Student: A tryptophan on one of the target's helices stands out at this site, with a leucine and an isoleucine nearby. The target is the LPS-assembly lipoprotein LptE from Gammaproteobacteria, and the binder is an 85-residue minibinder.

Target: MNKTIILLMLFLFIPSCGWQLKGNNYLSPDIENVDITVQSLDPQIKIKFKSILDRYMISNDPSNEKKFRVTLSEFEENKRIASINSTGRASEYRLNMTVTYVVTNLQEKKIIDTNKISTEEVYEFSQENILASWEEEQKLKSDLIENLLSQLFRKLNFLLN

Starting binder: SLAQTVRDQLAELKEMAPYFSKKVRRQAKKLSRYARRLLRKLDRMIAEGYPEENDERIMVVGKIRSASKGLATLLALAYENKAAQ

Structure prediction before any mutation:
């Protein structure tokens, strides 16, 4: 039936790009009043946070009056052995990342929340596949920073809505 | 400097190549090529006048530091293999 084909074509016009819609919708109207700043830590980490933040806040107008400020600081990254194999060598590493946030109400000049958020993952290490292990670690570092920011945005939505 | 450390690691890794299996030697070559590419990119950025605080230059330096840690892991494996002979 031609009506069925028309409905299918209309469905194709509505992009079901869930990541783009879901990821970019972290910025509700109430978060538009939020200024997020990254304070001095390792310059590479600061730039990585800012790069990811800019993707999540692409629709946030910097000229809008901000009612809240979120400050990220005290970033820590730790790598530990998580498992050893039968020869006593590392077979898994655990990579842990933490960051501290402070939420300030700018009109009242009052801290309304502060906490440390953390995330970690375990990845395999193999002396036979050192390059692959190194590549996995690099990807994991990026994923962990995105996880920290995802946790932050969930907390902001809860606190400010 | 970090760049000189990486150049020294690359030279040392070339000397230690006999202490790797064929599979690990291929991986060492791939990481070495990546590290050399990053060093050339940094050299070009410096020649073009990028200041140290430029965001892109900072990111390249971070990638070089990460590659240096990978090279160090490979060197540690090579020395362990050499000691076992």
């Amino acid at each position: 039936m031609n009506k069925t084909i028309i409905l299918l074509m209309l469905f194709l016009f509505i992009p079901s790009c869930g990541w783009q819609l879901k990821g970019n919708n972290y910025l509700s109207p109430d978060i538009e009043n939020v200024d997020i700043t990254v304070q001095s830590l390792d310059p590479q980490i600061k730039i990585k946070f800012k790069s990811i933040l800019d993707r999540y806040m692409i629709s946030n107008d910097p000229s809008n009056e901000k009612k809240f400020r979120v400050t990220l600081s005290e970033f820590e990254e730790n790598k530990r052995i998580a498992s050893i194999n039968s020869t006593g060598r590392a077979s898994e590493y655990r990579l842990n990342m933490t960051v501290t946030y402070v939420v300030t109400n700018l009109q009242e000049k009052k801290i309304i929340d502060t906490n440390k958020i953390s995330t970690e993952e375990v990845y395999e290490f193999s002396q036979e596949n050192i390059l692959a292990s190194w590549e996995e670690e690099q990807k994991l570092k990026s994923d962990l920073i995105e996880n920290l920011l995802s946790q932050l945005f969930r907390k902001l939505n809860f606190l400010l809505n | 400097s970090l760049a000189q450390t990486v150049r020294d690691q690359l030279a040392e890794l070339k000397e230690m190549a006999p202490y790797f299996s064929k599979k690990v030697r291929r991986q060492a070559k791939k990481l070495s090529r990546y590290a050399r590419r990053l060093l050339r990119k940094l050299d070009r950025m410096i020649a073009e006048g990028y200041p140290e605080e430029n965001d892109e230059r900072i990111m390249v330096v971070g990638k070089i530091r990460s590659a240096s840690k990978g090279l160090a892991t490979l060197l540690a494996l090579a020395y362990e293999n050499k000691a076992a002979q």

Tutor: That is Trp134, and the binder approaches the site with its second and third helices. All structures and binding effects here are computed predictions, not measurements.

Student: What happens with arginine in place of the binder's Leu31, on helix 2?

Tutor: That mutant is predicted to bind much more weakly. Leu31 rests against the target's Leu131 and Trp134, whereas arginine yields no reliable binding pose. A charged group is probably hard to accommodate against those nonpolar side chains. Leucine stays.

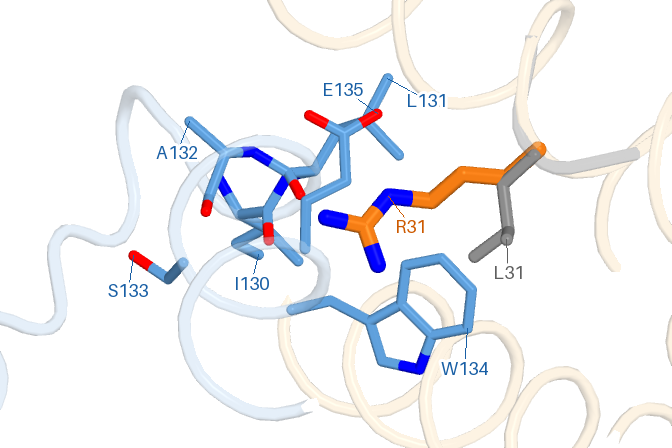
Arginine in place of Leu31, overlaid on the earlier design's pose near Leu131 and Trp134, with the old side chain gray, the new one orange and target residues blue. Throughout, dashed lines are the polar contacts of just the one model drawn; only those that persist from model to model count as bonds in the text.

Student: And arginine in place of Glu15, on helix 1?

Tutor: Predicted binding is tighter, and this mutant becomes the incumbent, the best design so far. Neither residue makes a lasting contact with the target, so the contacts don't explain the gain.

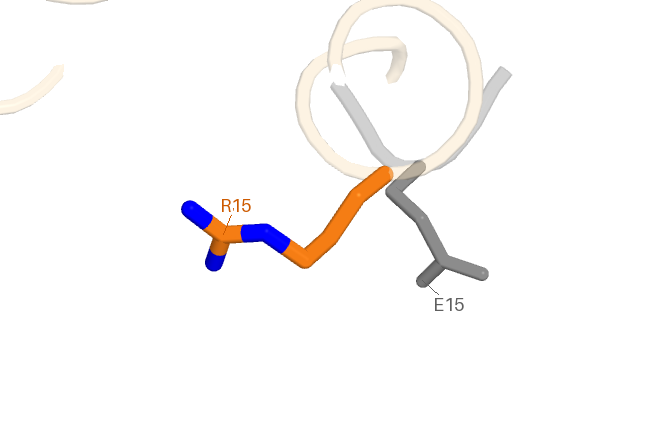
Arginine in place of Glu15, with no target residue close enough to show.

Student: What about glutamate in place of Lys69, on helix 3?

Tutor: It is predicted to bind more tightly, and it takes over as incumbent. Lys69 sits near the target's Lys141, positive beside positive. Glutamate forms a salt bridge there, which plausibly outweighs its own closeness to the target's negative Glu137. The binder's Asn81 also gains a hydrogen bond to the target's Arg89.

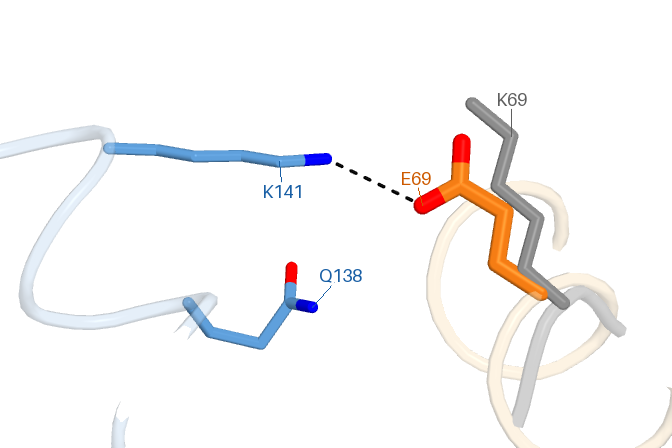
Glutamate in place of Lys69, with the target's Gln138 and Lys141.

Student: Suppose lysine goes in place of Ser66, on the same helix?

Tutor: Binding is predicted to weaken. Ser66 hydrogen-bonds to the target's Gln138 and has a backbone hydrogen bond with Trp134. Lysine keeps the backbone bond but merely leans on Gln138, suggesting that a short polar side chain fits better. Serine stays.

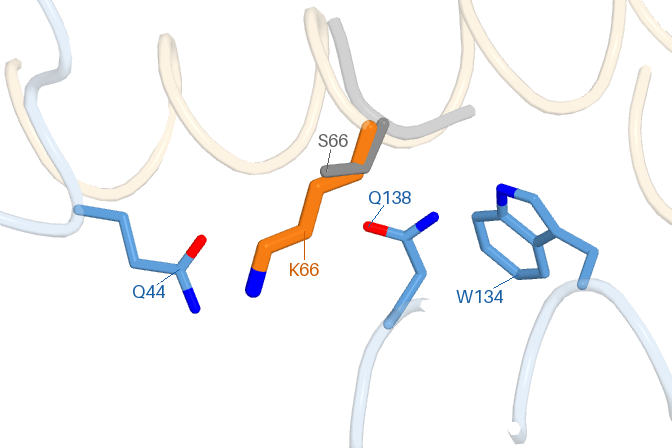
Lysine in place of Ser66, with the target's Gln44, Trp134 and Gln138.

Student: How does arginine in place of Glu69 fare?

Tutor: It is predicted to bind more weakly than the incumbent. The salt bridge goes, and a positive charge again faces the target's Lys141. Both lysine and arginine trail glutamate, so charge is the likely explanation. Glu69 is kept.

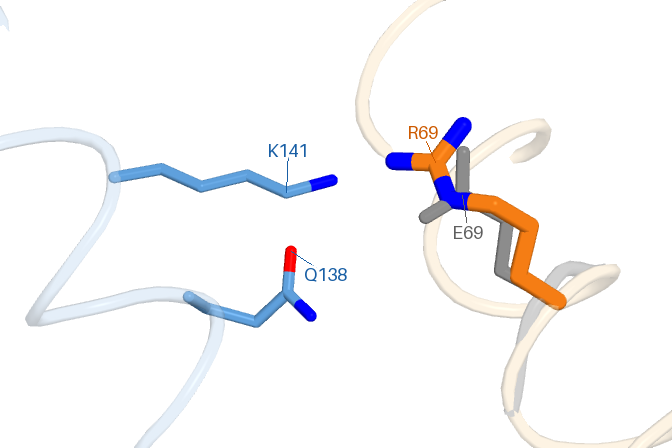
Arginine in place of Glu69, with the target's Gln138 and Lys141.

Student: What does isoleucine in place of Leu10 do, on helix 1?

Tutor: Predicted binding is essentially unchanged. The two side chains are similarly hydrophobic, and neither holds a contact with the target. The incumbent stands.

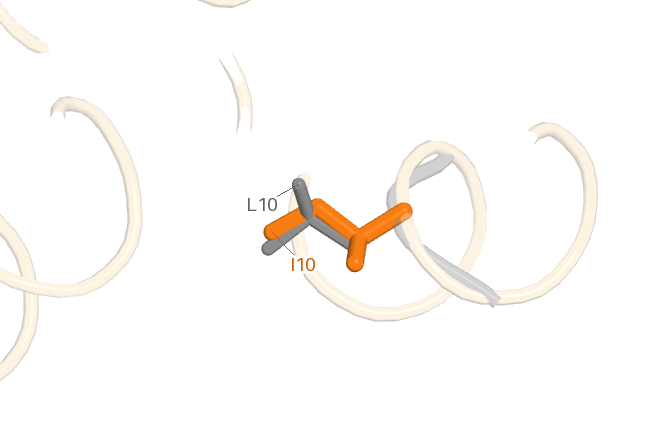
Isoleucine in place of Leu10, with no target residue near enough to appear.

Student: And threonine in place of Arg65, on helix 3?

Tutor: The mutant is predicted to bind about as well. Arg65 hydrogen-bonds to the target's Gln44, while the shorter threonine has no persistent contact. That bond seems to add little, though the incumbent keeps its arginine.

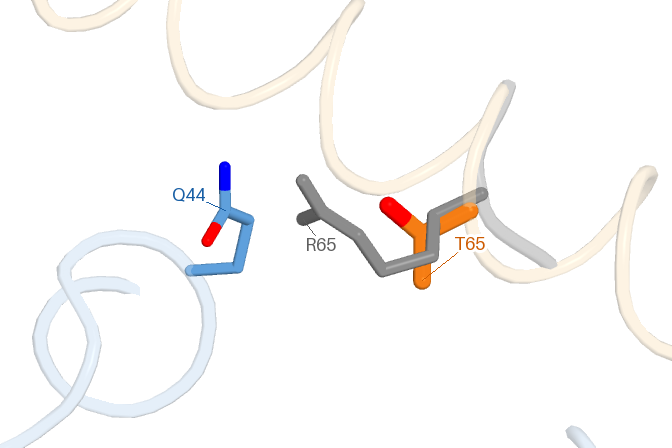
Threonine in place of Arg65, with the target's Gln44.

Student: What about isoleucine in place of Leu74, farther along that helix?

Tutor: It makes little difference to predicted binding. Both residues lie against the target's Ile130, so moving the branch in a side chain of the same size apparently offers nothing new. The substitution is not carried forward.

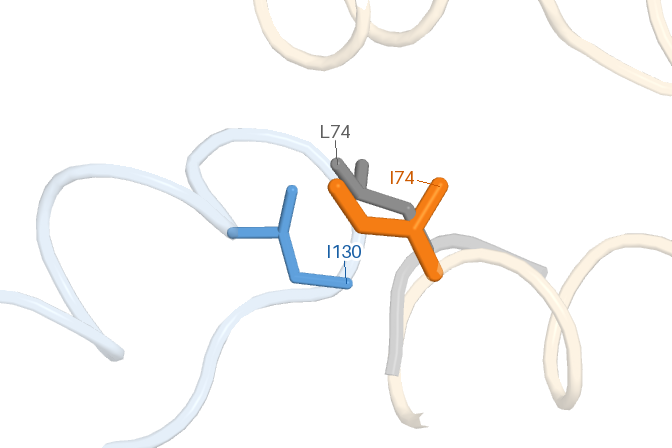
Isoleucine in place of Leu74, with the target's Ile130.

Student: What follows from proline in place of Gln27, on helix 2?

Tutor: Far weaker binding is predicted. Gln27 hydrogen-bonds to the target's backbone at Glu128, Ile130 and Leu131, and nestles against Asn129 and Leu131. Proline only grazes Ile130. Its neighbours on the binder change too: Val24 loses the target's Glu128, Leu31 loses Leu131, and Lys23 trades its hydrogen bond to Asn129 for contact and a salt bridge with Glu128. Proline lacks glutamine's amide and tends to distort helices, and both may contribute. Gln27 stays.

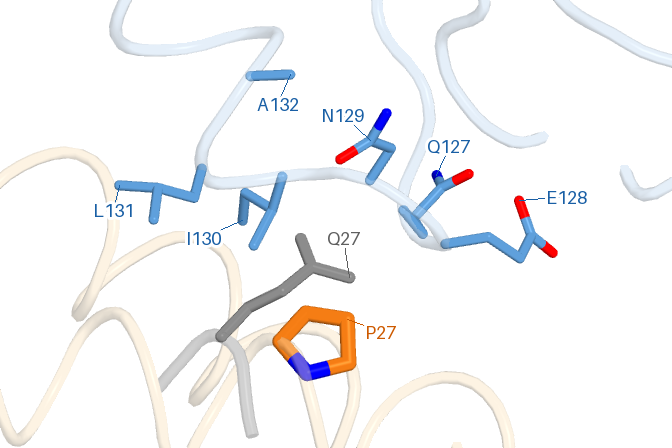
Proline in place of Gln27, with the target's stretch from Gln127 to Ala132.

Student: And phenylalanine in place of Leu74?

Tutor: This one is predicted to bind more tightly and becomes the incumbent. Leucine touches the target's Ile130, but the ring reaches Leu131 as well, probably covering more hydrophobic surface than leucine or isoleucine can. Elsewhere, the binder's Glu80 gains a hydrogen bond to the target's Gln127, while Asn81 loses its bond to Arg89.

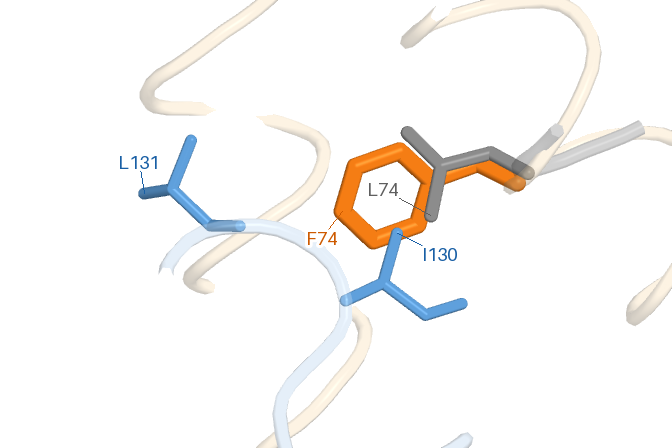
Phenylalanine in place of Leu74, with the target's Ile130 and Leu131.

Student: How about methionine in place of Lys30, on helix 2?

Tutor: Predicted binding stays about level. Either residue lies against the target's Leu131. Lysine's hydrocarbon stem presumably serves as well as methionine, and Lys30 remains.

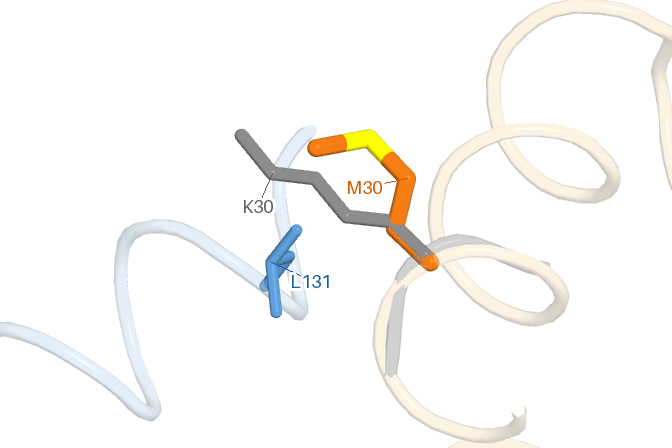
Methionine in place of Lys30, with the target's Leu131.

Student: What comes of glutamine in place of Ile58, on helix 3?

Tutor: No appreciable change in binding is predicted. Ile58 contacts the target's Pro43, Gln44 and Ile47, with a backbone hydrogen bond to Gln44. Glutamine still touches Pro43 and hydrogen-bonds to Gln44, but gives up Ile47. Polar contact may make up for the lost packing. The incumbent retains isoleucine.

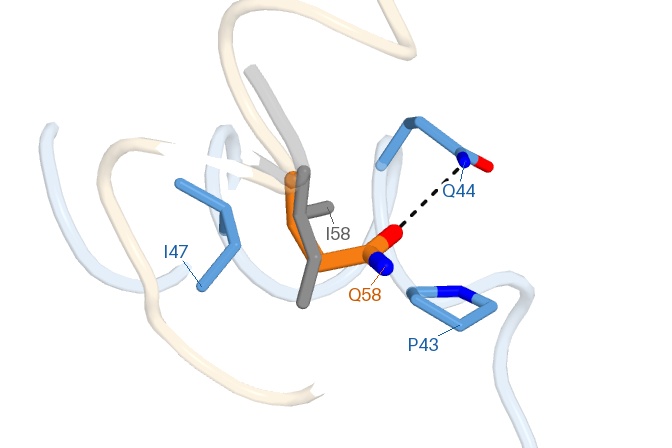
Glutamine in place of Ile58, with the target's Pro43, Gln44 and Ile47.

Student: And tyrosine in place of Phe74?

Tutor: The two are predicted to bind about equally. Tyrosine preserves the ring's contacts with the target's Ile130 and Leu131 and adds a hydrogen bond to the Leu131 backbone. Meanwhile, the binder's Gln27 loses its bonds to the Ile130 and Leu131 backbone and its contact with Asn129. Gain and loss may cancel. Phe74 stays.

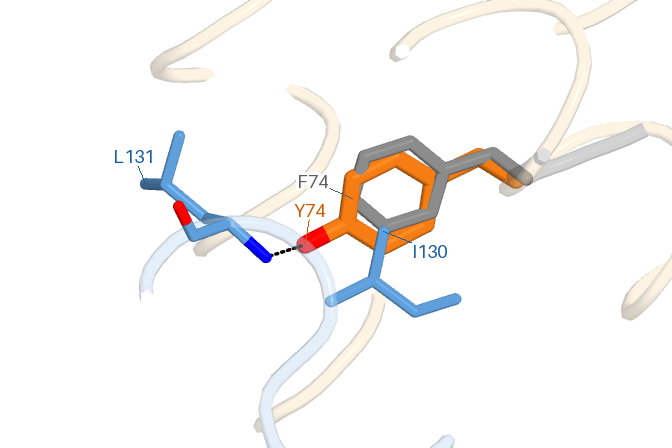
Tyrosine in place of Phe74, with the target's Ile130 and Leu131.

Student: What does tryptophan in place of Gln27 give?

Tutor: It is predicted to bind far more weakly. Glutamine's hydrogen bonds to the target's backbone give way to a complex that cannot be placed with confidence, so there are no new contacts to read. The bulky ring probably cannot fit there, and like proline it lacks the side-chain amide. Glutamine is retained.

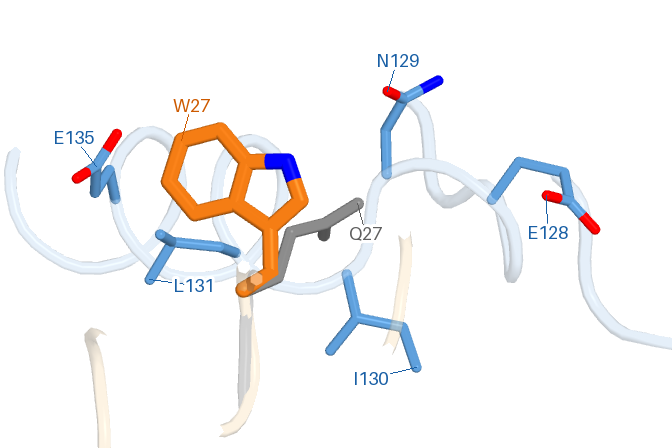
Tryptophan in place of Gln27, overlaid on the earlier design's pose, with the target's Glu128 to Leu131 and Glu135.

Student: And arginine in place of Lys23, on helix 2?

Tutor: Binding is predicted to be much the same. Arginine keeps lysine's hydrogen bond to the target's Asn129 and adds another to the Glu128 backbone. Such bonds may be worth little where water can compete for them. Lysine stays.

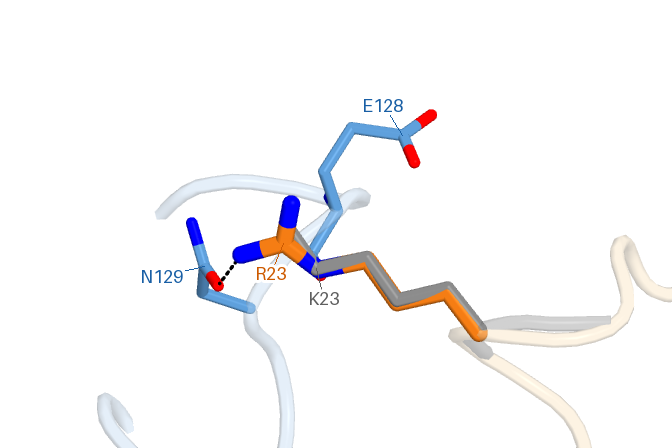
Arginine in place of Lys23, with the target's Glu128 and Asn129.

Student: Which design comes out best overall?

Tutor: The one with arginine in place of Glu15, glutamate in place of Lys69 and phenylalanine in place of Leu74. It is predicted to bind much more tightly than the starting binder, and its interface is modelled with confidence.

Final binder: SLAQTVRDQLAELKRMAPYFSKKVRRQAKKLSRYARRLLRKLDRMIAEGYPEENDERIMVVGKIRSASEGLATFLALAYENKAAQ

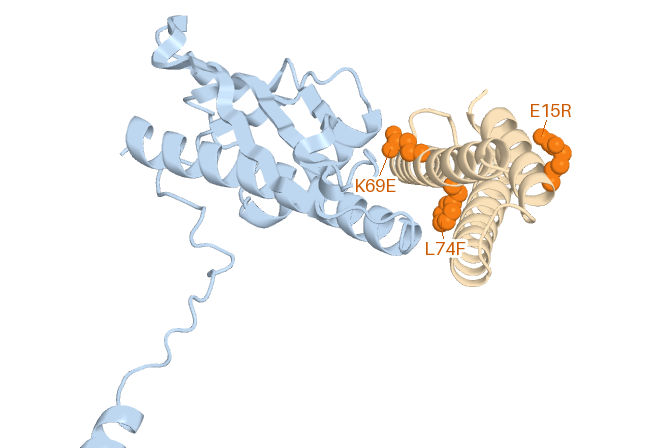
The whole final complex, with the target pale blue, the binder pale orange and the side chains that differ from the start as orange spheres.

Student: So what does this target want from a binder?

Tutor: The predictions favor hydrophobic cover for the target's Ile130, Leu131 and Trp134, supplied by the binder's Leu31 and an aromatic ring at position 74, either phenylalanine or tyrosine. They favor glutamine at 27 to meet the target's backbone, a small polar serine at 66 beside Gln138, and glutamate at 69 opposite Lys141. Arginine at 15 is also preferred, for reasons the contacts don't reveal.

Binder positions 10, 23, 30, 58 and 65 tolerate the substitutions tried. Other binder contacts, including Tyr34 with Trp134, Thr73 and Leu77 with Ile130, and Glu80 with Arg89, belong to the modelled interface but are untested. The predictions argue against lysine at 66 and a positive charge at 69, and most strongly against arginine at 31 and proline or tryptophan at 27.